The target was the IMS import disulfide relay-system CHCH-CHCH-like Cx9C domain-containing protein of Filobasidium floriforme, or possibly one domain of it. Its site was a largely helical surface, and the binder was a 120-residue nanobody (VHH).

Target sequence: MDIAYNLVASKCAQQMQAYQECVMKNQDGNWADICRDQSQAVTQCANETIPNLSSLKTTCQSQIETYTRCVDSASRTGLSDKEMEESCRDSMKDLWKCCEGVLGGVAGGSS

Starting nanobody: QVQLQESGGGLVQAGGSLRLSCAASGSSFSSNAMGWYRQAPGKQRELLASISSGGNTDYADSVKDRFTISRDNAKNTVYLQINSLKPEDTAVYYCNSLEMIGYGTMRSYWGQGTQVTVSS

This is the structural model for those sequences.
């Protein structure tokens, strides 16, 4: 699920930031009402991204498994975040390339 | 789950400065928005500064020329530099973290606070 979260966070970054800022300013109030527009913008962006998630998992299962195995191995070995990024760079690039193919091809979608 | 611990408060003379720190443990720090609030006795909690997960900052008008928020994701720590302190800045200062749950729900976590006292 880290990959799905990272995809939504990347694609919906502006909507997420606007929502975070609104809630920060309104924590003592009824932020669910006050920040409704910002919350709906995040939800709508995420829903547009999430319909591709099952296709991503099915099509890119091999790349997901390879990357996950690399990250798990790096974590057990105690690598820093930077060392992990370097040692898993090739598997991460392969996964990203597969994800671009899935996302670029959905619903007559353009890149 | 996010646990927050503030430090760096204390007694300071008017015109002085303090640097507050908030160490986070638990869930991913870099994905959360962070904020600093204060609450004086008998008053409502007041947002002073926030920093988004992407690093964008925002400040209350009352402090924007005197306070600076920053984050160090490698240390899971957020800072508040508070300058030109006035007796009116006396309060308990709280660190806050916002975690997004389910792409439309926020969960808010609070530290226990650190006391800042400004004497004239």
């Amino acid at each position: 699920m880290d990959i799905a979260y990272n995809l939504v966070a990347s694609k919906c970054a502006q909507q997420m930031q606007a929502y975070q800022e609104c809630v920060m300013k309104n924590q003592d109030g009824n932020w669910a009402d006050i920040c409704r527009d910002q919350s709906q913008a995040v939800t709508q962006c995420a829903n547009e991204t999430i319909p591709n998630l099952s296709s991503l998992k099915t099509t890119c299962q091999s790349q997901i498994e390879t990357y996950t195995r690399c990250v798990d191995s790096a974590s057990r070995t105690g690598l820093s975040d930077k060392e992990m990024e370097e040692s898993c760079r090739d598997s991460m690039k392969d996964l990203w390339k597969c994800c671009e193919g899935v996302l670029g091809g959905v619903a007559g979608g353009s890149s | 789950q996010v646990q927050l611990q503030e430090s760096g408060g204390g007694l300071v003379q008017a015109g002085g400065s303090l640097r507050l720190s908030c160490a986070a443990s638990g869930s991913s720090f870099s994905s959360n928005a962070m904020g600093w609030y204060r609450q004086a006795p008998g008053k409502q909690r007041e947002l002073l500064a926030s920093i988004s997960s992407g690093g964008n900052t925002d400040y209350a008008d009352s402090v924007k020329d005197r306070f600076t928020i920053s984050r160090d994701n490698a240390k899971n720590t957020v800072y508040l530099q508070i300058n030109s302190l006035k007796p009116e800045d006396t309060a308990v200062y709280y660190c806050n973290s916002l975690e997004m749950i389910g792409y439309g729900t926020m969960r808010s976590y609070w530290g226990q606070g650190t006391q800042v006292t400004v004497s004239s």

Numbering here is sequential along each chain and follows no antibody scheme. All structures and rankings came from computation, so every statement about binding is a prediction, not a measurement.

In the starting model, the nanobody's CDR3 loop supplied much of the interface. Its L98 lay against target Q20, V23 and M24, while its M100, Y103 and M106 covered further helical surface. Binder Y37, N96 and S108 hydrogen-bonded to target Q27. Each candidate was made from, and compared with, the baseline, meaning the best design so far.

## Candidate 1: S28T/S31R/E99R/R107Y

The combination S28T/S31R/E99R/R107Y ranked higher than the starting design and became the baseline. In CDR1, S31 had only grazed target Y5 and Q20, whereas the longer, positive R31 packed against target Y5 and formed a salt bridge with target D2. Binder T28 and R99 gained faint contacts with target D81 and M84, respectively, and position 107 still had no steady partner. Elsewhere, binder S108 gained packing on target W31. The salt bridge plausibly helped, but no mutation was tested alone.

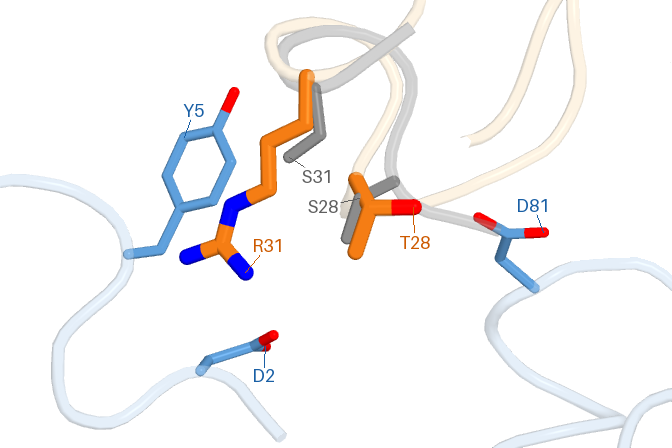
S31R and S28T with target D2, Y5 and D81, the old binder laid onto the new pose, with old side chains gray, new ones orange and target residues blue. The close-ups each come from a single predicted structure, whose polar contacts are dashed; a bond that most other predictions lack is treated as absent in the text.

## Candidate 2: L98R

L98R, in CDR3, ranked far lower and was dropped. Leucine had nestled against target Q20, V23 and M24, but with arginine the binder could not be placed reliably. A long, charged side chain probably suited this mostly nonpolar patch poorly.

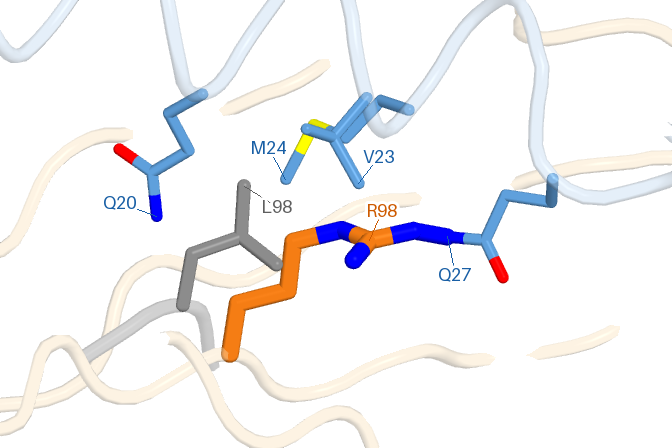
L98R with target Q20, V23, M24 and Q27.

## Candidate 3: L98F

Phenylalanine at the same position, L98F, also ranked far lower, so leucine stayed. No dependable pose emerged. Since phenylalanine is hydrophobic too, the patch around target V23 and M24 seemed to select for shape, accepting a branched leucine more readily than a broad, rigid ring.

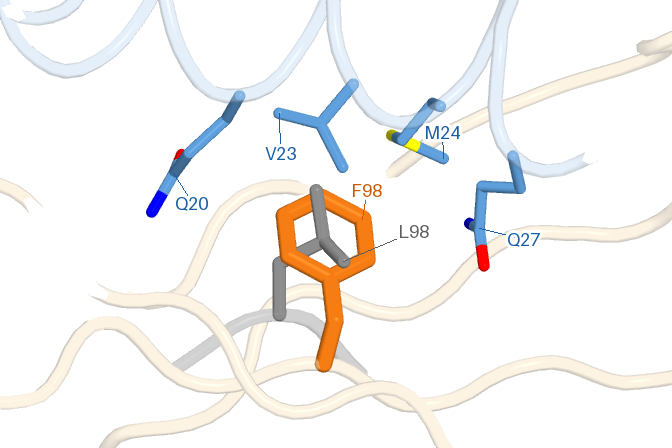
L98F beside target Q20, V23, M24 and Q27.

## Candidate 4: G26Y

With G26Y in CDR1, the ranking was essentially unchanged, and the baseline kept glycine. Neither residue held a steady contact with the target, which suggested that the added ring found nothing useful to pack against.

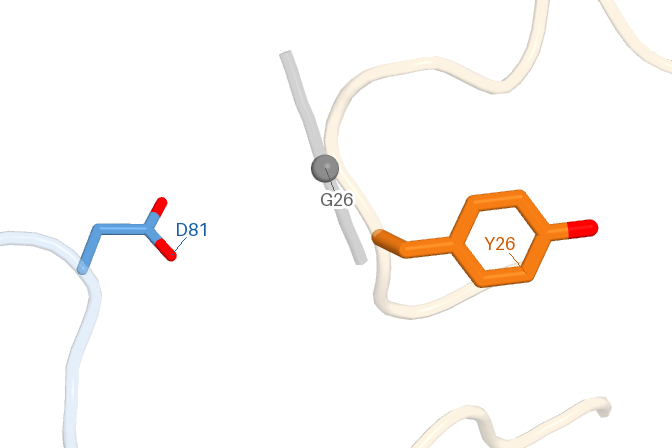
G26Y shown with target D81.

## Candidate 5: N96D

The CDR3 mutation N96D ranked far lower and was discarded. Asparagine had hydrogen-bonded to target Q27, while the aspartate variant had no trustworthy pose. The two residues are nearly the same size, so the likely cost was chemical: aspartate lacks the amide's hydrogen-bond donor and carries a charge that is expensive to bury.

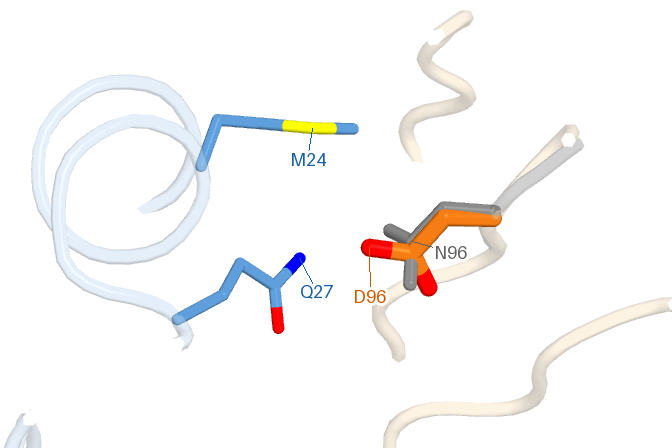
N96D with target M24 and Q27, the variant laid onto the earlier design's pose.

## Candidate 6: M106R

M106R ranked lower than the baseline and was not kept. This CDR3 methionine had covered target Y19, Q20 and V23. Arginine instead reached the backbone of target Q27 with a hydrogen bond and leaned on target W31, and the pose shifted. Binder M100 traded target M16 for V23, while binder Y37 and S50 lost their packing on target Q27 and M24, respectively. The new contacts apparently did not repay the lost packing.

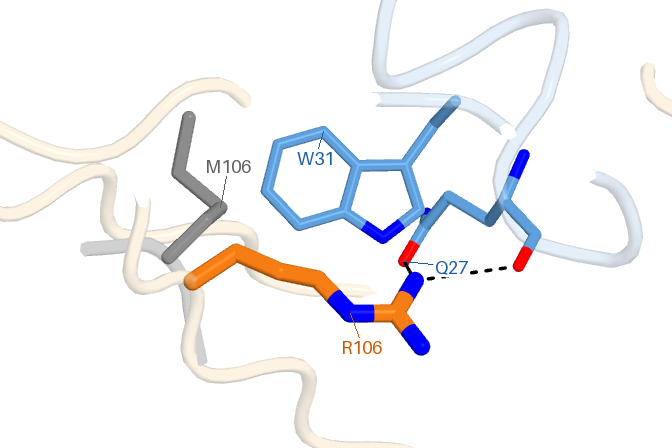
M106R with target Q27 and W31, the old binder laid onto the new pose.

## Candidate 7: S108K

Near the end of CDR3, S108K ranked far lower, leaving the baseline as it was. The small serine had hydrogen-bonded to target Q27 and fitted against target W31. With lysine the pose was uncertain, perhaps because that space could not hold a long, charged side chain.

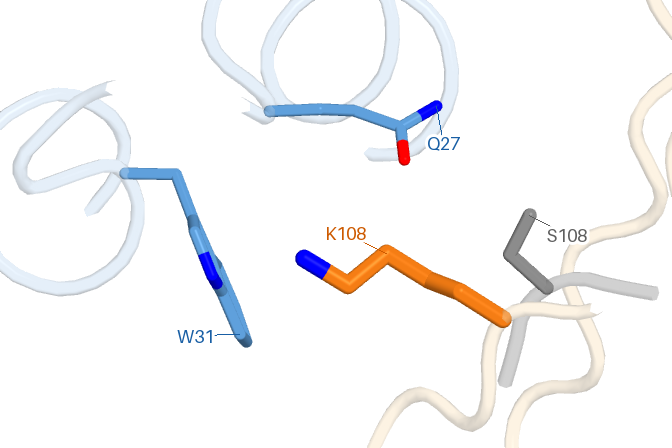
S108K beside target Q27 and W31.

## Candidate 8: G26K/N96S/L98H/S108T

Together, G26K/N96S/L98H/S108T ranked lower, and none was carried forward. Binder G26 had lacked a steady partner, but N96 and S108 had bonded to target Q27, and binder L98 had covered target Q20, V23 and M24. The variant gave no reliable pose. A polar ring at position 98 was a reasonable suspect given the earlier results there, but the effects could not be separated.

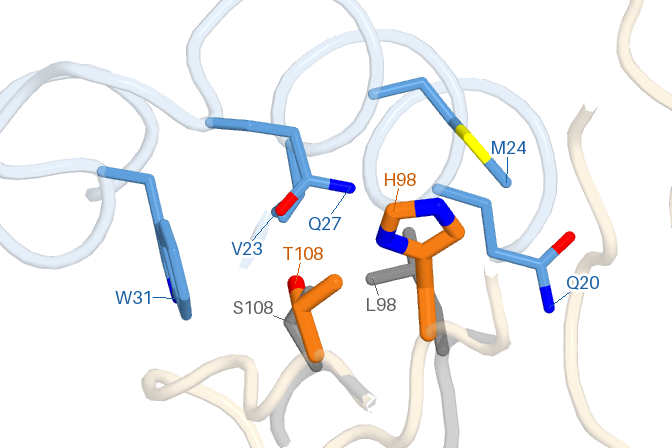
L98H and S108T with target Q20, V23, M24, Q27 and W31, the variant laid onto the earlier design's pose.

## Candidate 9: M106V

The candidate carrying M106V ranked lower, and methionine remained. Where methionine had spanned target Y19, Q20 and V23, the shorter valine reached only Y19. Binder M100 exchanged target V42 for Q20, binder Y37 lost packing on target Q27, and binder Y103 lost its backbone hydrogen bond to target T43. Taken with the arginine result, this suggested that position 106 needed both reach and nonpolar character.

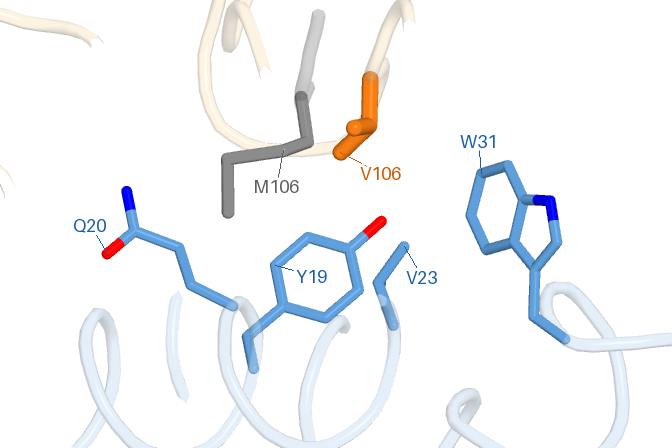
M106V with target Y19, Q20, V23 and W31.

## Candidate 10: T105D

T105D ranked far lower and was set aside. This CDR3 threonine had only brushed target Y19, yet the aspartate variant could not be docked with confidence. So light a contact did not explain the drop, although the new charge or an altered loop shape might have contributed.

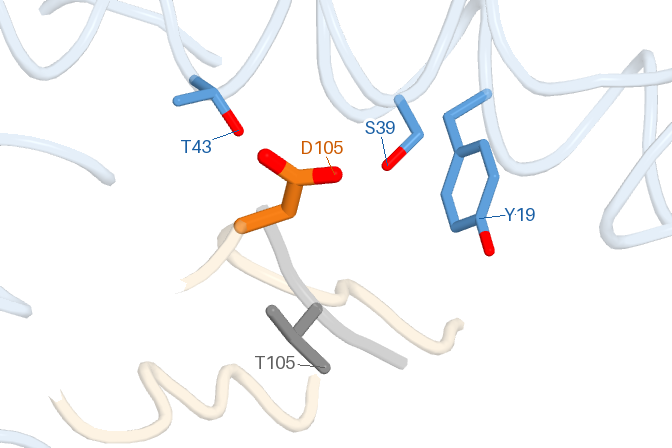
T105D with target Y19, S39 and T43.

## Candidate 11: N96I

N96I ranked higher and entered the baseline. It exchanged asparagine's hydrogen bond to target Q27 for packing on target M24. Binder Y37 lost its own packing on that methionine and its bond to that glutamine, but binder W110 now bonded to target Q27, and the backbone of binder M106 to target W31. In light of the aspartate result, position 96 appeared to prefer a nonpolar side chain, with neighbors able to satisfy the target's glutamine.

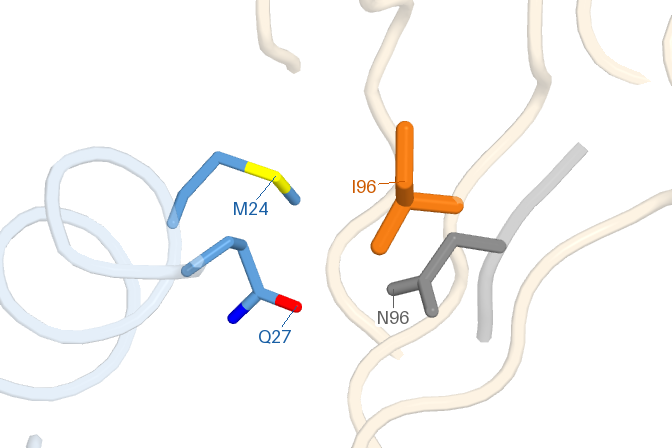
N96I beside target M24 and Q27.

## Candidate 12: A33N

In CDR1, A33N ranked lower, so alanine was retained. Asparagine kept alanine's packing on target Q20 and added a hydrogen bond to it, while binder G26 and R99 gained polar contacts with target D81. However, CDR2 lost the hydrogen bonds from its S53 to target Q20 and the packing of its N56 on target Q17. The larger residue may have won its bond by displacing better-placed neighbors.

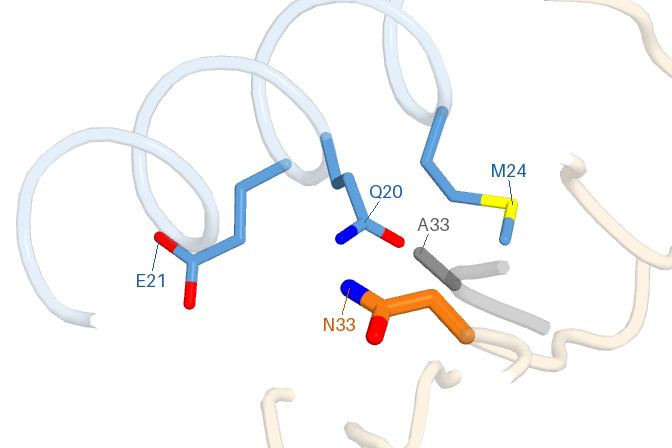
A33N with target Q20, E21 and M24.

## Candidate 13: G104S

Adding a small side chain to CDR3 through G104S gave a higher-ranking design, which became the baseline. Serine preserved glycine's backbone hydrogen bonds to target Y19 and S39, and binder Y107 gained packing on target D72. With no new contact at position 104 itself, one possible explanation was that the less flexible serine steadied the loop.

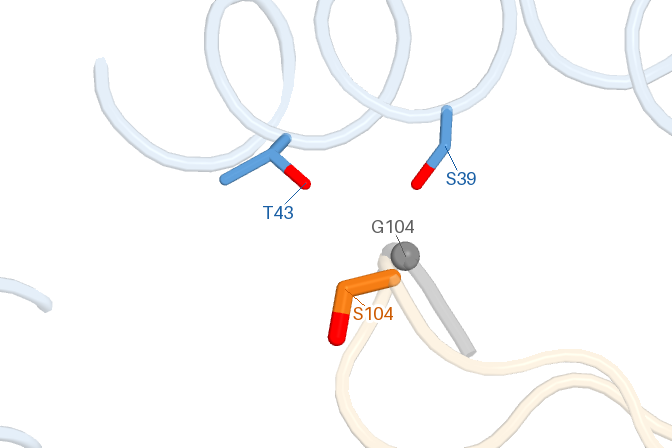
G104S with target S39 and T43, the old binder laid onto the new pose.

## Candidate 14: G102N

G102N ranked higher as well and was carried forward. Glycine had made no lasting contact, whereas asparagine hydrogen-bonded to target T68. Its neutral amide was a natural partner for threonine and probably helped by putting an unused CDR3 position to work.

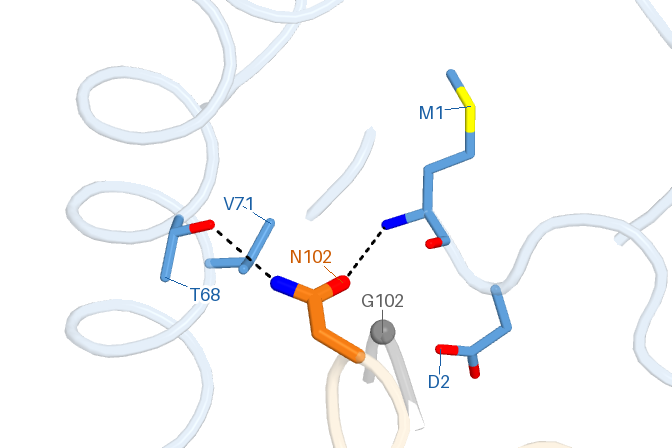
G102N with target M1, D2, T68 and V71.

## Candidate 15: I101Y

The neighboring mutation I101Y ranked lower and was not adopted. Isoleucine had rested on target V71, a pairing of two branched, nonpolar side chains, but tyrosine found no steady partner. The binder's N-terminal Q1 and V2 also lost hydrogen bonds to target T77, G78 and E83. The bulkier ring may have disturbed the fit beyond its own position.

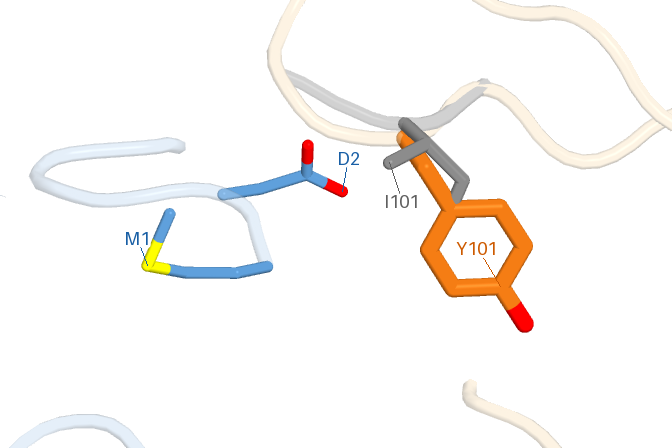
I101Y with target M1 and D2, the old binder laid onto the new pose.

## Candidate 16: Y109S

With Y109S, at the end of CDR3, the design ranked lower, and tyrosine stayed. It had hydrogen-bonded to the backbone of target S75 and lain against target G78, and serine did neither. Binder Q1 and V2 again lost their bonds to target T77, G78 and E83. A hydroxyl alone seemed insufficient without the ring's reach and flat surface.

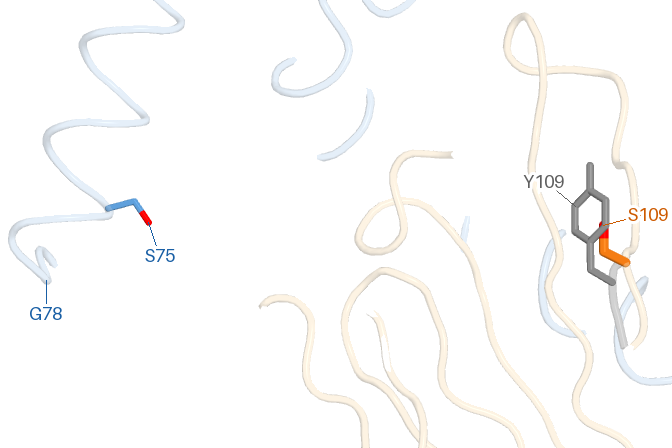
Y109S beside target S75 and G78.

## The final design and the target's preferences

Candidate 14 was the best overall, carrying S28T/S31R/N96I/E99R/G102N/G104S/R107Y. It ranked far higher than the start, and its interface was predicted with confidence.

Final nanobody: QVQLQESGGGLVQAGGSLRLSCAASGSTFSRNAMGWYRQAPGKQRELLASISSGGNTDYADSVKDRFTISRDNAKNTVYLQINSLKPEDTAVYYCISLRMINYSTMYSYWGQGTQVTVSS

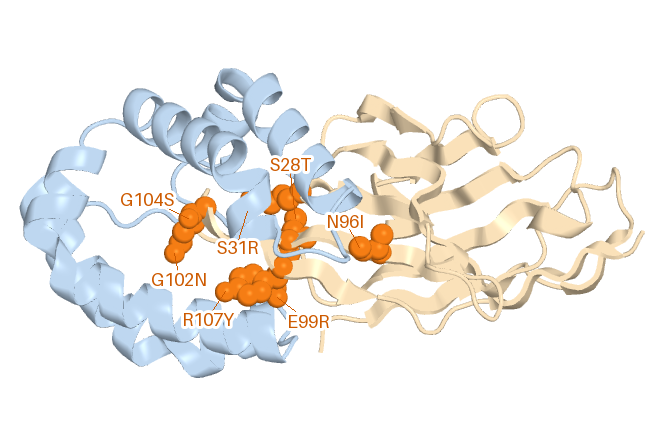
The whole final complex, with the target pale blue, the binder pale orange and side chains that differ from the start as orange spheres.

The predictions favored a closely fitted nonpolar core over target Y19, Q20, V23 and M24, built from branched I96 and L98 and long, flexible M106 on the binder. Binder M100 and Y103 extended this packing, though neither was varied. Around the core, binder S108 and W110 hydrogen-bonded to target Q27, and small residues were preferred at binder positions 33 and 108. Serine was favored over glycine at binder position 104.

Along target T68 to E83, the models favored an aliphatic I101, a neutral, polar N102 and an aromatic Y109 on the binder. In the final model, binder T28 and R99 also engaged target D81, binder Y107 bonded to target D72, and binder R31 packed on target Y5 without its earlier salt bridge. The separate value of those four mutations remained unknown.

The predictions disfavored the charged residues tried at binder positions 96, 98, 105, 106 and 108, rings at 98 and 101, shorter side chains at 106 and 109, and a larger residue at 33, even one that added a hydrogen bond.